# Side-chain swaps in a nanobody against bis(5'-nucleosyl)-tetraphosphatase

The target is a bacterial bis(5'-nucleosyl)-tetraphosphatase (symmetrical).

Target sequence: MATYVIGDVHGCVRTLEALVASFGHDPTIDRLWFTGDLVNRGPGSLEVLRWVRGLGERATAVLGNHDLHLLSVSLGVRAARRKDTFQPILAAPDRDELLDWLRQRPVMVRDDDWLLVHAGLRPDWSVARAEQLARDAERALRDAPIQILRQMYREGESPAPVARALRILVSIRTCDSRGVPDFSYTGPPGDAPGRLRPWYEFRSADDVRIVFGHWAALGLHLDRVIGLDTGCAWGGKLTAMRLDDEQIFQVPRIDA

Starting nanobody, numbered sequentially rather than by an antibody scheme: EVQLVESGGGVVQPGGSLRLSCAASGFTFGDEPMYWYRQAAGIERELIAAIFRRNKPFYVDSVKGRFTISRDNSENTMYLQMNSLRAEDTGLYYCARDRRVSVGRFRVPEEIWGQGTLVTVSS

Every structure and binding outcome here comes from computation, not measurement.

## Step 1: R100L+R107W

Q: In the binder's CDR3, R100 and R107 both lie against target Q247 and hydrogen-bond to the backbone of target I248, R107 through its own backbone. What is the predicted binding consequence of R100L+R107W?

A: Decline, and a large one. The variant has no reliable modelled pose, so contacts cannot explain the loss, and neither swap can be blamed alone. The starting design remains the parent.

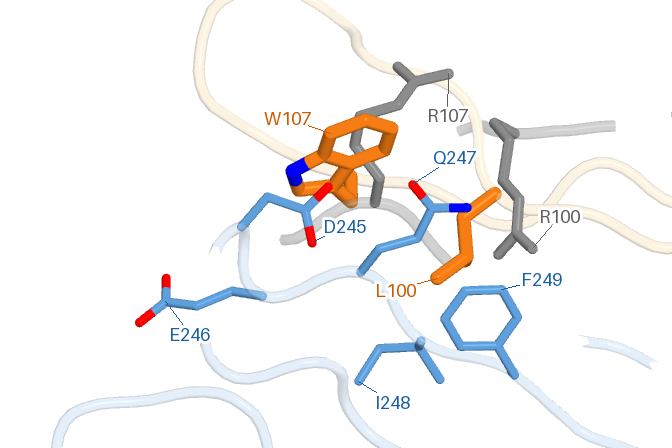
R100L+R107W is overlaid on the parent's pose near target Q247 and I248, with old side chains gray, new ones orange and target residues blue. Only one of the repeated predictions is pictured each time, with dashes for its possible hydrogen bonds; the text follows the consensus of the predictions, so the two can differ.

## Step 2: F106H

Q: Binder F106, in CDR3, nestles against target L222, I226, M241 and E246. True or false: F106H is predicted to outperform the parent in binding.

A: False, it is predicted to underperform. Histidine keeps L222 and E246 and hydrogen-bonds to the E246 backbone, but loses I226 and M241. This largely hydrophobic patch probably prefers the bigger, nonpolar ring.

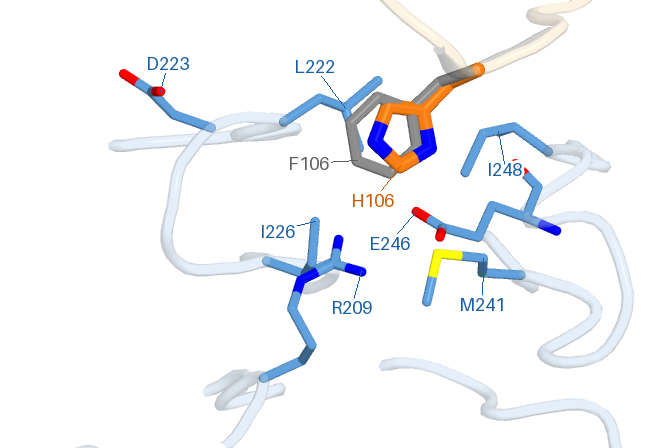
F106H is shown with target L222, I226, M241 and E246.

## Step 3: R54T

Q: Binder R54, in CDR2, hydrogen-bonds to the backbone of target G24. Which predicted bin fits R54T: stronger binder, weaker binder or no change?

A: No change. Threonine makes no lasting target contact. Elsewhere, binder F52 and F58 gain contacts while V60 loses its own, so the hydrogen bond seems dispensable or offset. The parent keeps R54.

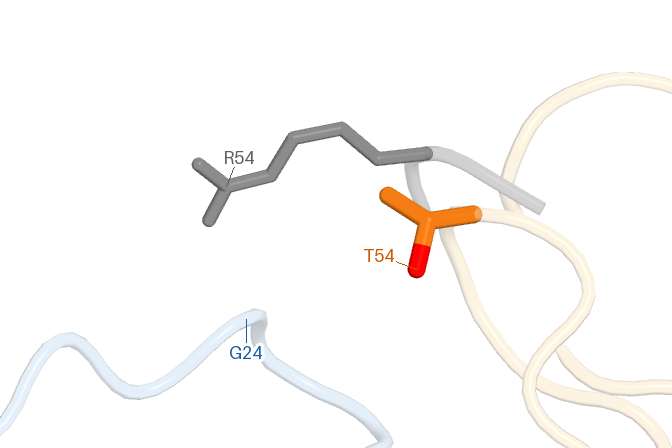
R54T is shown with target G24.

## Step 4: F58L

Q: Binder F58, in CDR2, touches target A18 and I254. Would predictions prefer F58L over the parent for engaging the target?

A: No; neither is predicted to bind better. Leucine keeps A18 but not I254, suggesting that a smaller hydrophobic group suffices here. The swap is not carried forward.

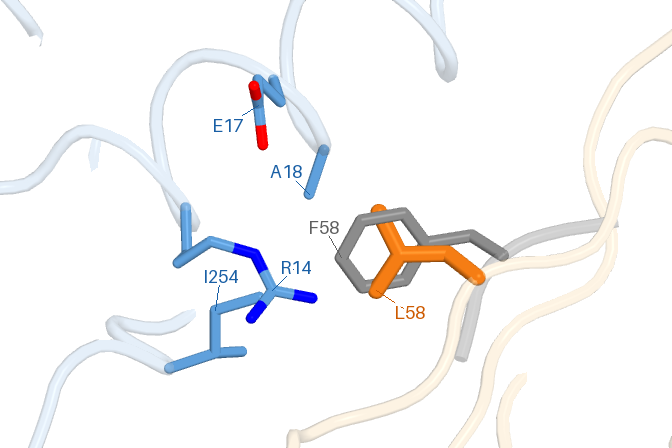
F58L appears beside target A18 and I254.

## Step 5: P57A

Q: Binder P57, in CDR2, has no stable contact with the target. Is P57A predicted to be a stronger binder?

A: Yes, stronger in the prediction, and it becomes the parent. Alanine makes no stable contact either, but the interface shifts: binder Y35 gains target P252, F52 trades target A21 for V251, and R53 gains target S22. Binder L47 and V60 lose target I254. Removing proline's backbone constraint may let CDR2 settle differently.

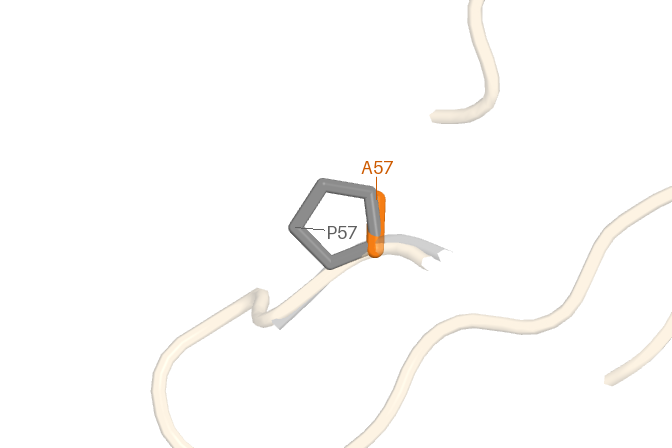
P57A is shown with the old binder overlaid on the new pose and no target residue close enough to draw.

## Step 6: M34A+F52L

Q: Binder M34, in CDR1, makes no lasting target contact, while F52, in CDR2, meets target A18, S22 and V251. What verdict describes the predicted effect of M34A+F52L on binding?

A: Improvement, so both swaps join the parent. A34 stays out of contact, L52 touches only target A18, and binder L47 regains target I254. Less bulk may fit better against the target helix, though the two swaps' effects cannot be separated.

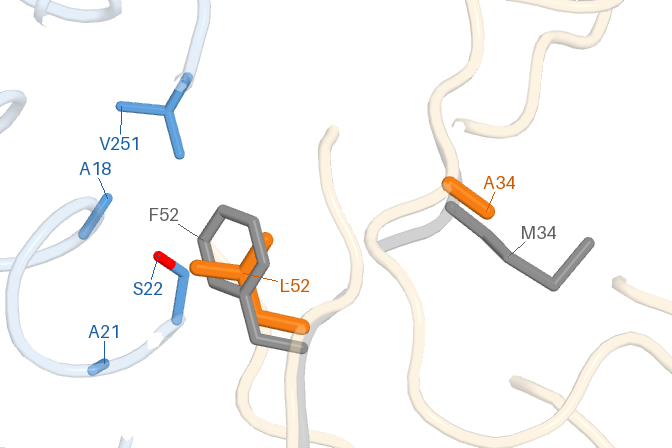
M34A+F52L is shown with target A18, A21, S22 and V251.

## Step 7: S102R

Q: Binder S102, in CDR3, has no consistent partner on the target. True or false: S102R would beat the parent in predicted binding.

A: False, the two are predicted to tie. Arginine finds no partner either, which probably explains the indifference. Binder R105 is no longer near the like-charged target R209, with no evident benefit. S102 stays.

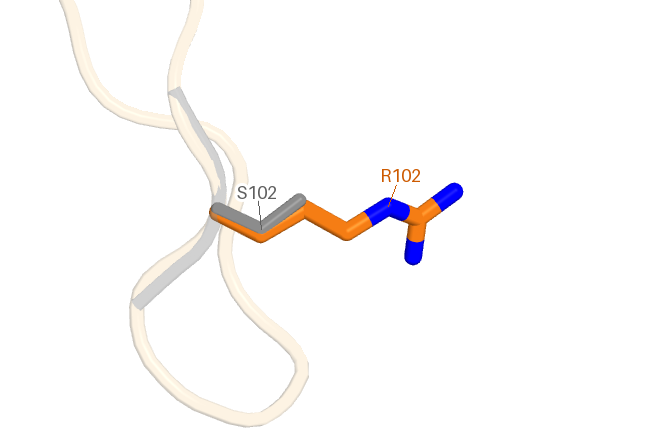
S102R is shown with no target residue near enough to draw.

## Step 8: R100D

Q: Binder R100 rests on target Q247 and hydrogen-bonds to the target's I248 backbone. Sort R100D by prediction: stronger binder, weaker binder or no change?

A: Weaker binder. Aspartate hydrogen-bonds to Q247, as does the backbone of binder R107, but position 100 loses its bond to I248. A negative charge may be unwelcome near the target's acidic E246.

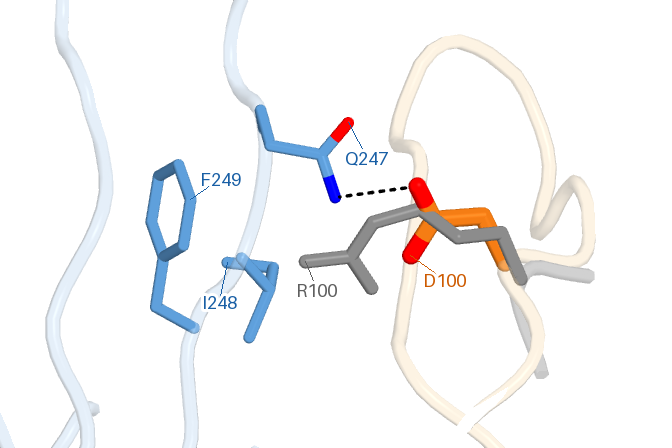
R100D appears beside target Q247, I248 and F249.

## Step 9: V108I

Q: Binder V108, in CDR3, leans on target I248. Would V108I be expected to engage the target better than the parent?

A: No; neither has the predicted edge. Isoleucine touches the same residue, so its extra carbon seems to fit without adding anything useful. V108 stays.

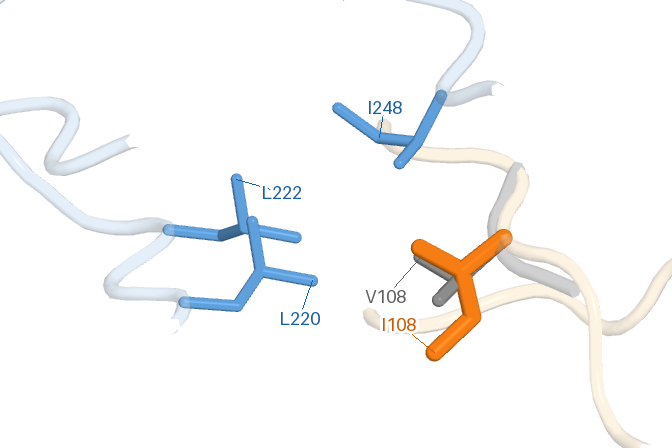
V108I is shown with target L220, L222 and I248.

## Step 10: L52V

Q: Binder L52, in CDR2, contacts target A18. Is L52V a stronger binder in the predictions?

A: Yes, it is predicted to be stronger and becomes the parent. Valine leaves A18 for target A21 and S22, a turn along the helix. A compact, branched side chain plausibly sits more snugly against these small residues.

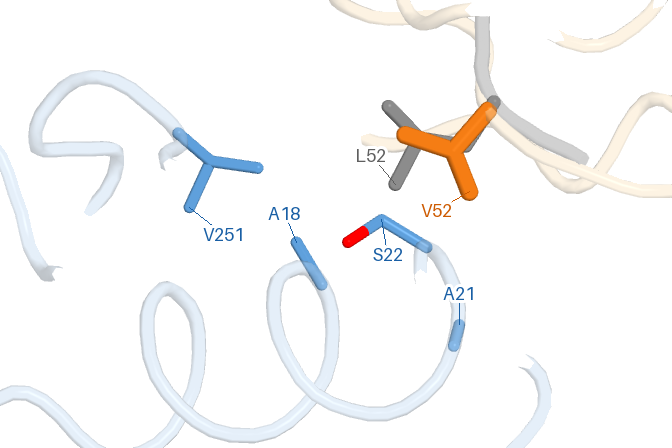
L52V appears beside target A18, A21 and S22.

## Step 11: F58E+P109Q

Q: Binder F58 now covers target E17, A18, A21 and I254, and P109, in CDR3, lies along target I248, F249 and Q250. What does F58E+P109Q mean for predicted binding?

A: Decline, by a wide margin. E58 keeps only I254. Q109 keeps F249 and Q250 and hydrogen-bonds to the Q250 backbone, but loses I248. Lost nonpolar packing and an acid placed near target E17 are likely costs, though either swap could dominate.

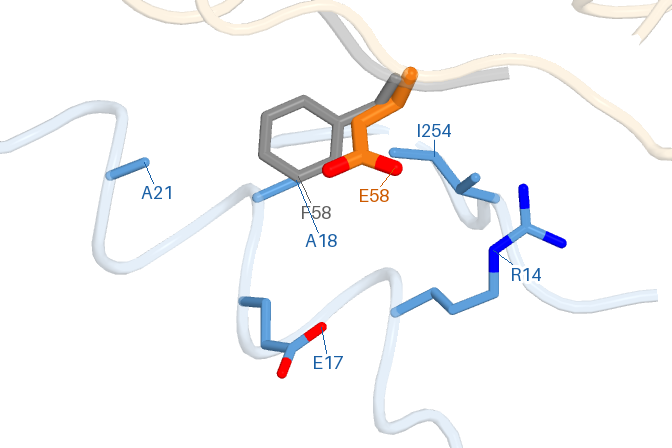
F58E is shown with target E17, A18, A21 and I254.

## Step 12: R105N

Q: Binder R105, in CDR3, lies against target E246 and forms a salt bridge with it, but is also near the positive target R209. True or false: R105N is expected to bind better than the parent.

A: False, the prediction is a tie. Asparagine only grazes target D245 and E246, while binder R107 gains a backbone-to-backbone hydrogen bond with E246. That bond and reduced repulsion may offset the lost salt bridge. R105 stays.

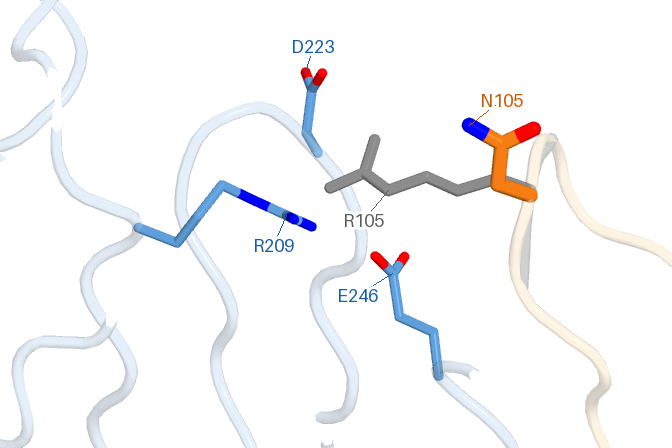
R105N appears with target R209, D223 and E246.

## Step 13: Y35W+F58L

Q: Binder Y35, in CDR1, touches target P252, and F58 spans target E17, A18, A21 and I254. Where do predictions place Y35W+F58L: stronger binder, weaker binder or no change?

A: Weaker binder. W35 reaches target V251 as well as P252, while L58 keeps only A18 and I254. F58L alone is neutral in step 4, which casts suspicion on tryptophan's bulk. However, F58 has more contacts to lose in this parent, so either swap may contribute.

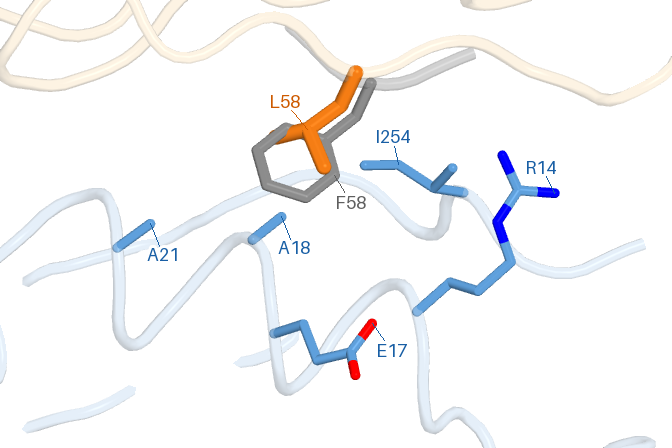
F58L is shown with target E17, A18, A21 and I254.

## Step 14: R100Q

Q: In this parent, binder R100 simply rests against target Q247. Would R100Q be preferred for predicted binding?

A: No; the two come out level, and the parent stands. Glutamine only brushes target Q247 and I248, suggesting that neither arginine's charge nor its packing is essential.

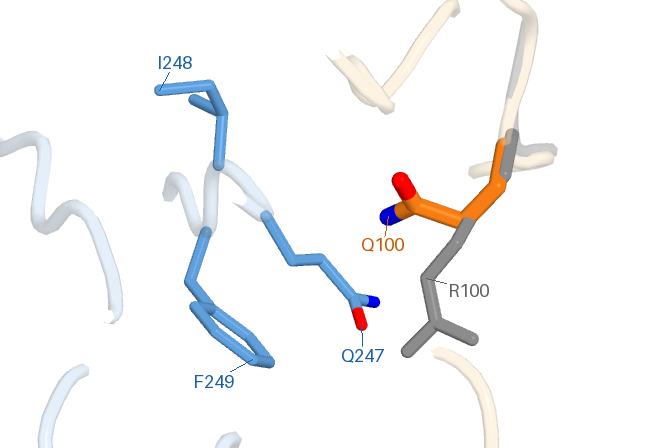
R100Q appears beside target Q247, I248 and F249.

## Step 15: R100Y

Q: R100Y puts an aromatic ring where the binder's arginine meets target Q247. Is the variant modelled as a stronger binder?

A: No, it is predicted to bind about as well. Tyrosine touches Q247 and hydrogen-bonds to the backbone of target I248. The added bond brings no clear gain, consistent with a tolerant position. R100 stays.

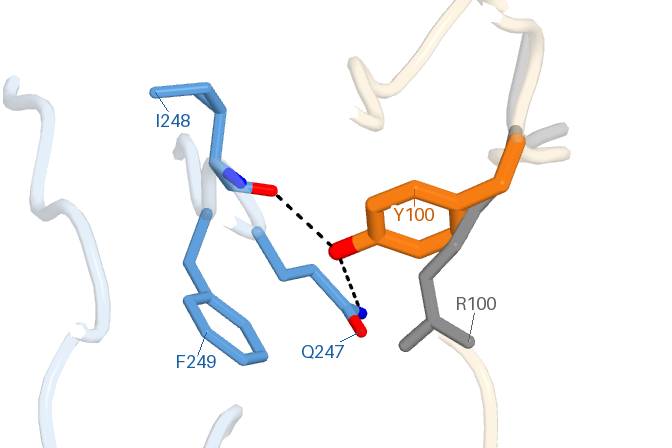
R100Y is shown with target Q247, I248 and F249.

## Step 16: R100N+R105K

Q: Binder R100 contacts target Q247, and binder R105 pairs with target E246 near target R209. Which verdict captures the predicted binding consequence of R100N+R105K?

A: None, so the parent stands. N100 and the backbone of binder R107 hydrogen-bond to Q247, while K105 scarcely reaches E246. Asparagine resembles aspartate in size, hinting that charge causes the loss in step 8, although the parent differs and a second swap is present.

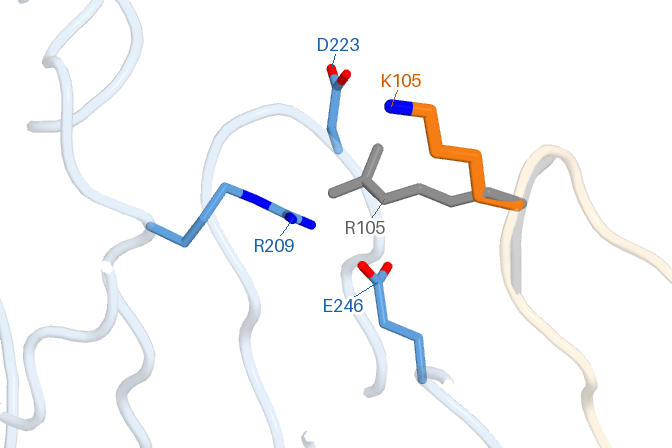
R105K appears with target R209, D223 and E246.

## What the target wants from a binder

The best design in the series carries M34A+F52V+P57A and is predicted to bind far better than the start.

Final sequence: EVQLVESGGGVVQPGGSLRLSCAASGFTFGDEPAYWYRQAAGIERELIAAIVRRNKAFYVDSVKGRFTISRDNSENTMYLQMNSLRAEDTGLYYCARDRRVSVGRFRVPEEIWGQGTLVTVSS

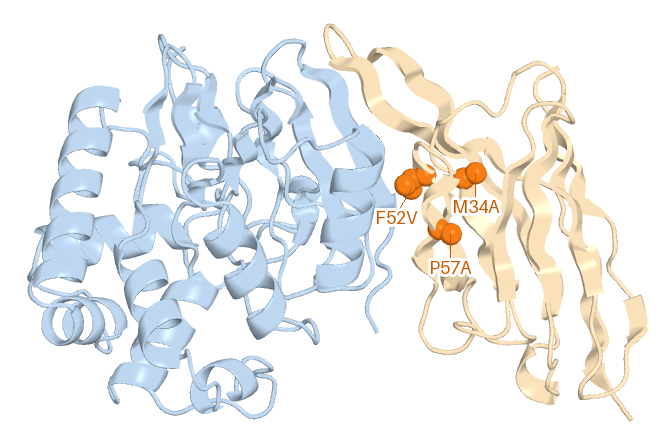
The whole final complex shows the target in pale blue and the binder in pale orange, with side chains that differ from the start as orange spheres.

The predictions favor a CDR3 that lays nonpolar side chains along the target's strand from E246 to Q250. Binder F106 covers the patch of target L222, I226 and M241, V108 and P109 rest on target I248, and R107 pairs with I248 backbone to backbone. Isoleucine serves equally at binder position 108.

At the target helix, they favor a compact valine at binder position 52, alanine over proline at 57, and a hydrophobic residue at 58, where phenylalanine spans the helix and target I254. Binder Y35, L47 and V60 add packing around target P252 and I254. Modelled salt bridges join binder D61 to target R14 and binder E111 to target K237, though no swap tests them.

Binder positions 54, 102 and 105 tolerate the swaps tried, and 100 accepts glutamine, tyrosine or, alongside R105K, asparagine. The predictions disfavor aspartate at 100, histidine at 106, and the pairs R100L+R107W, F58E+P109Q and Y35W+F58L. Overall, they favor well-fitted nonpolar packing over extra hydrogen bonds.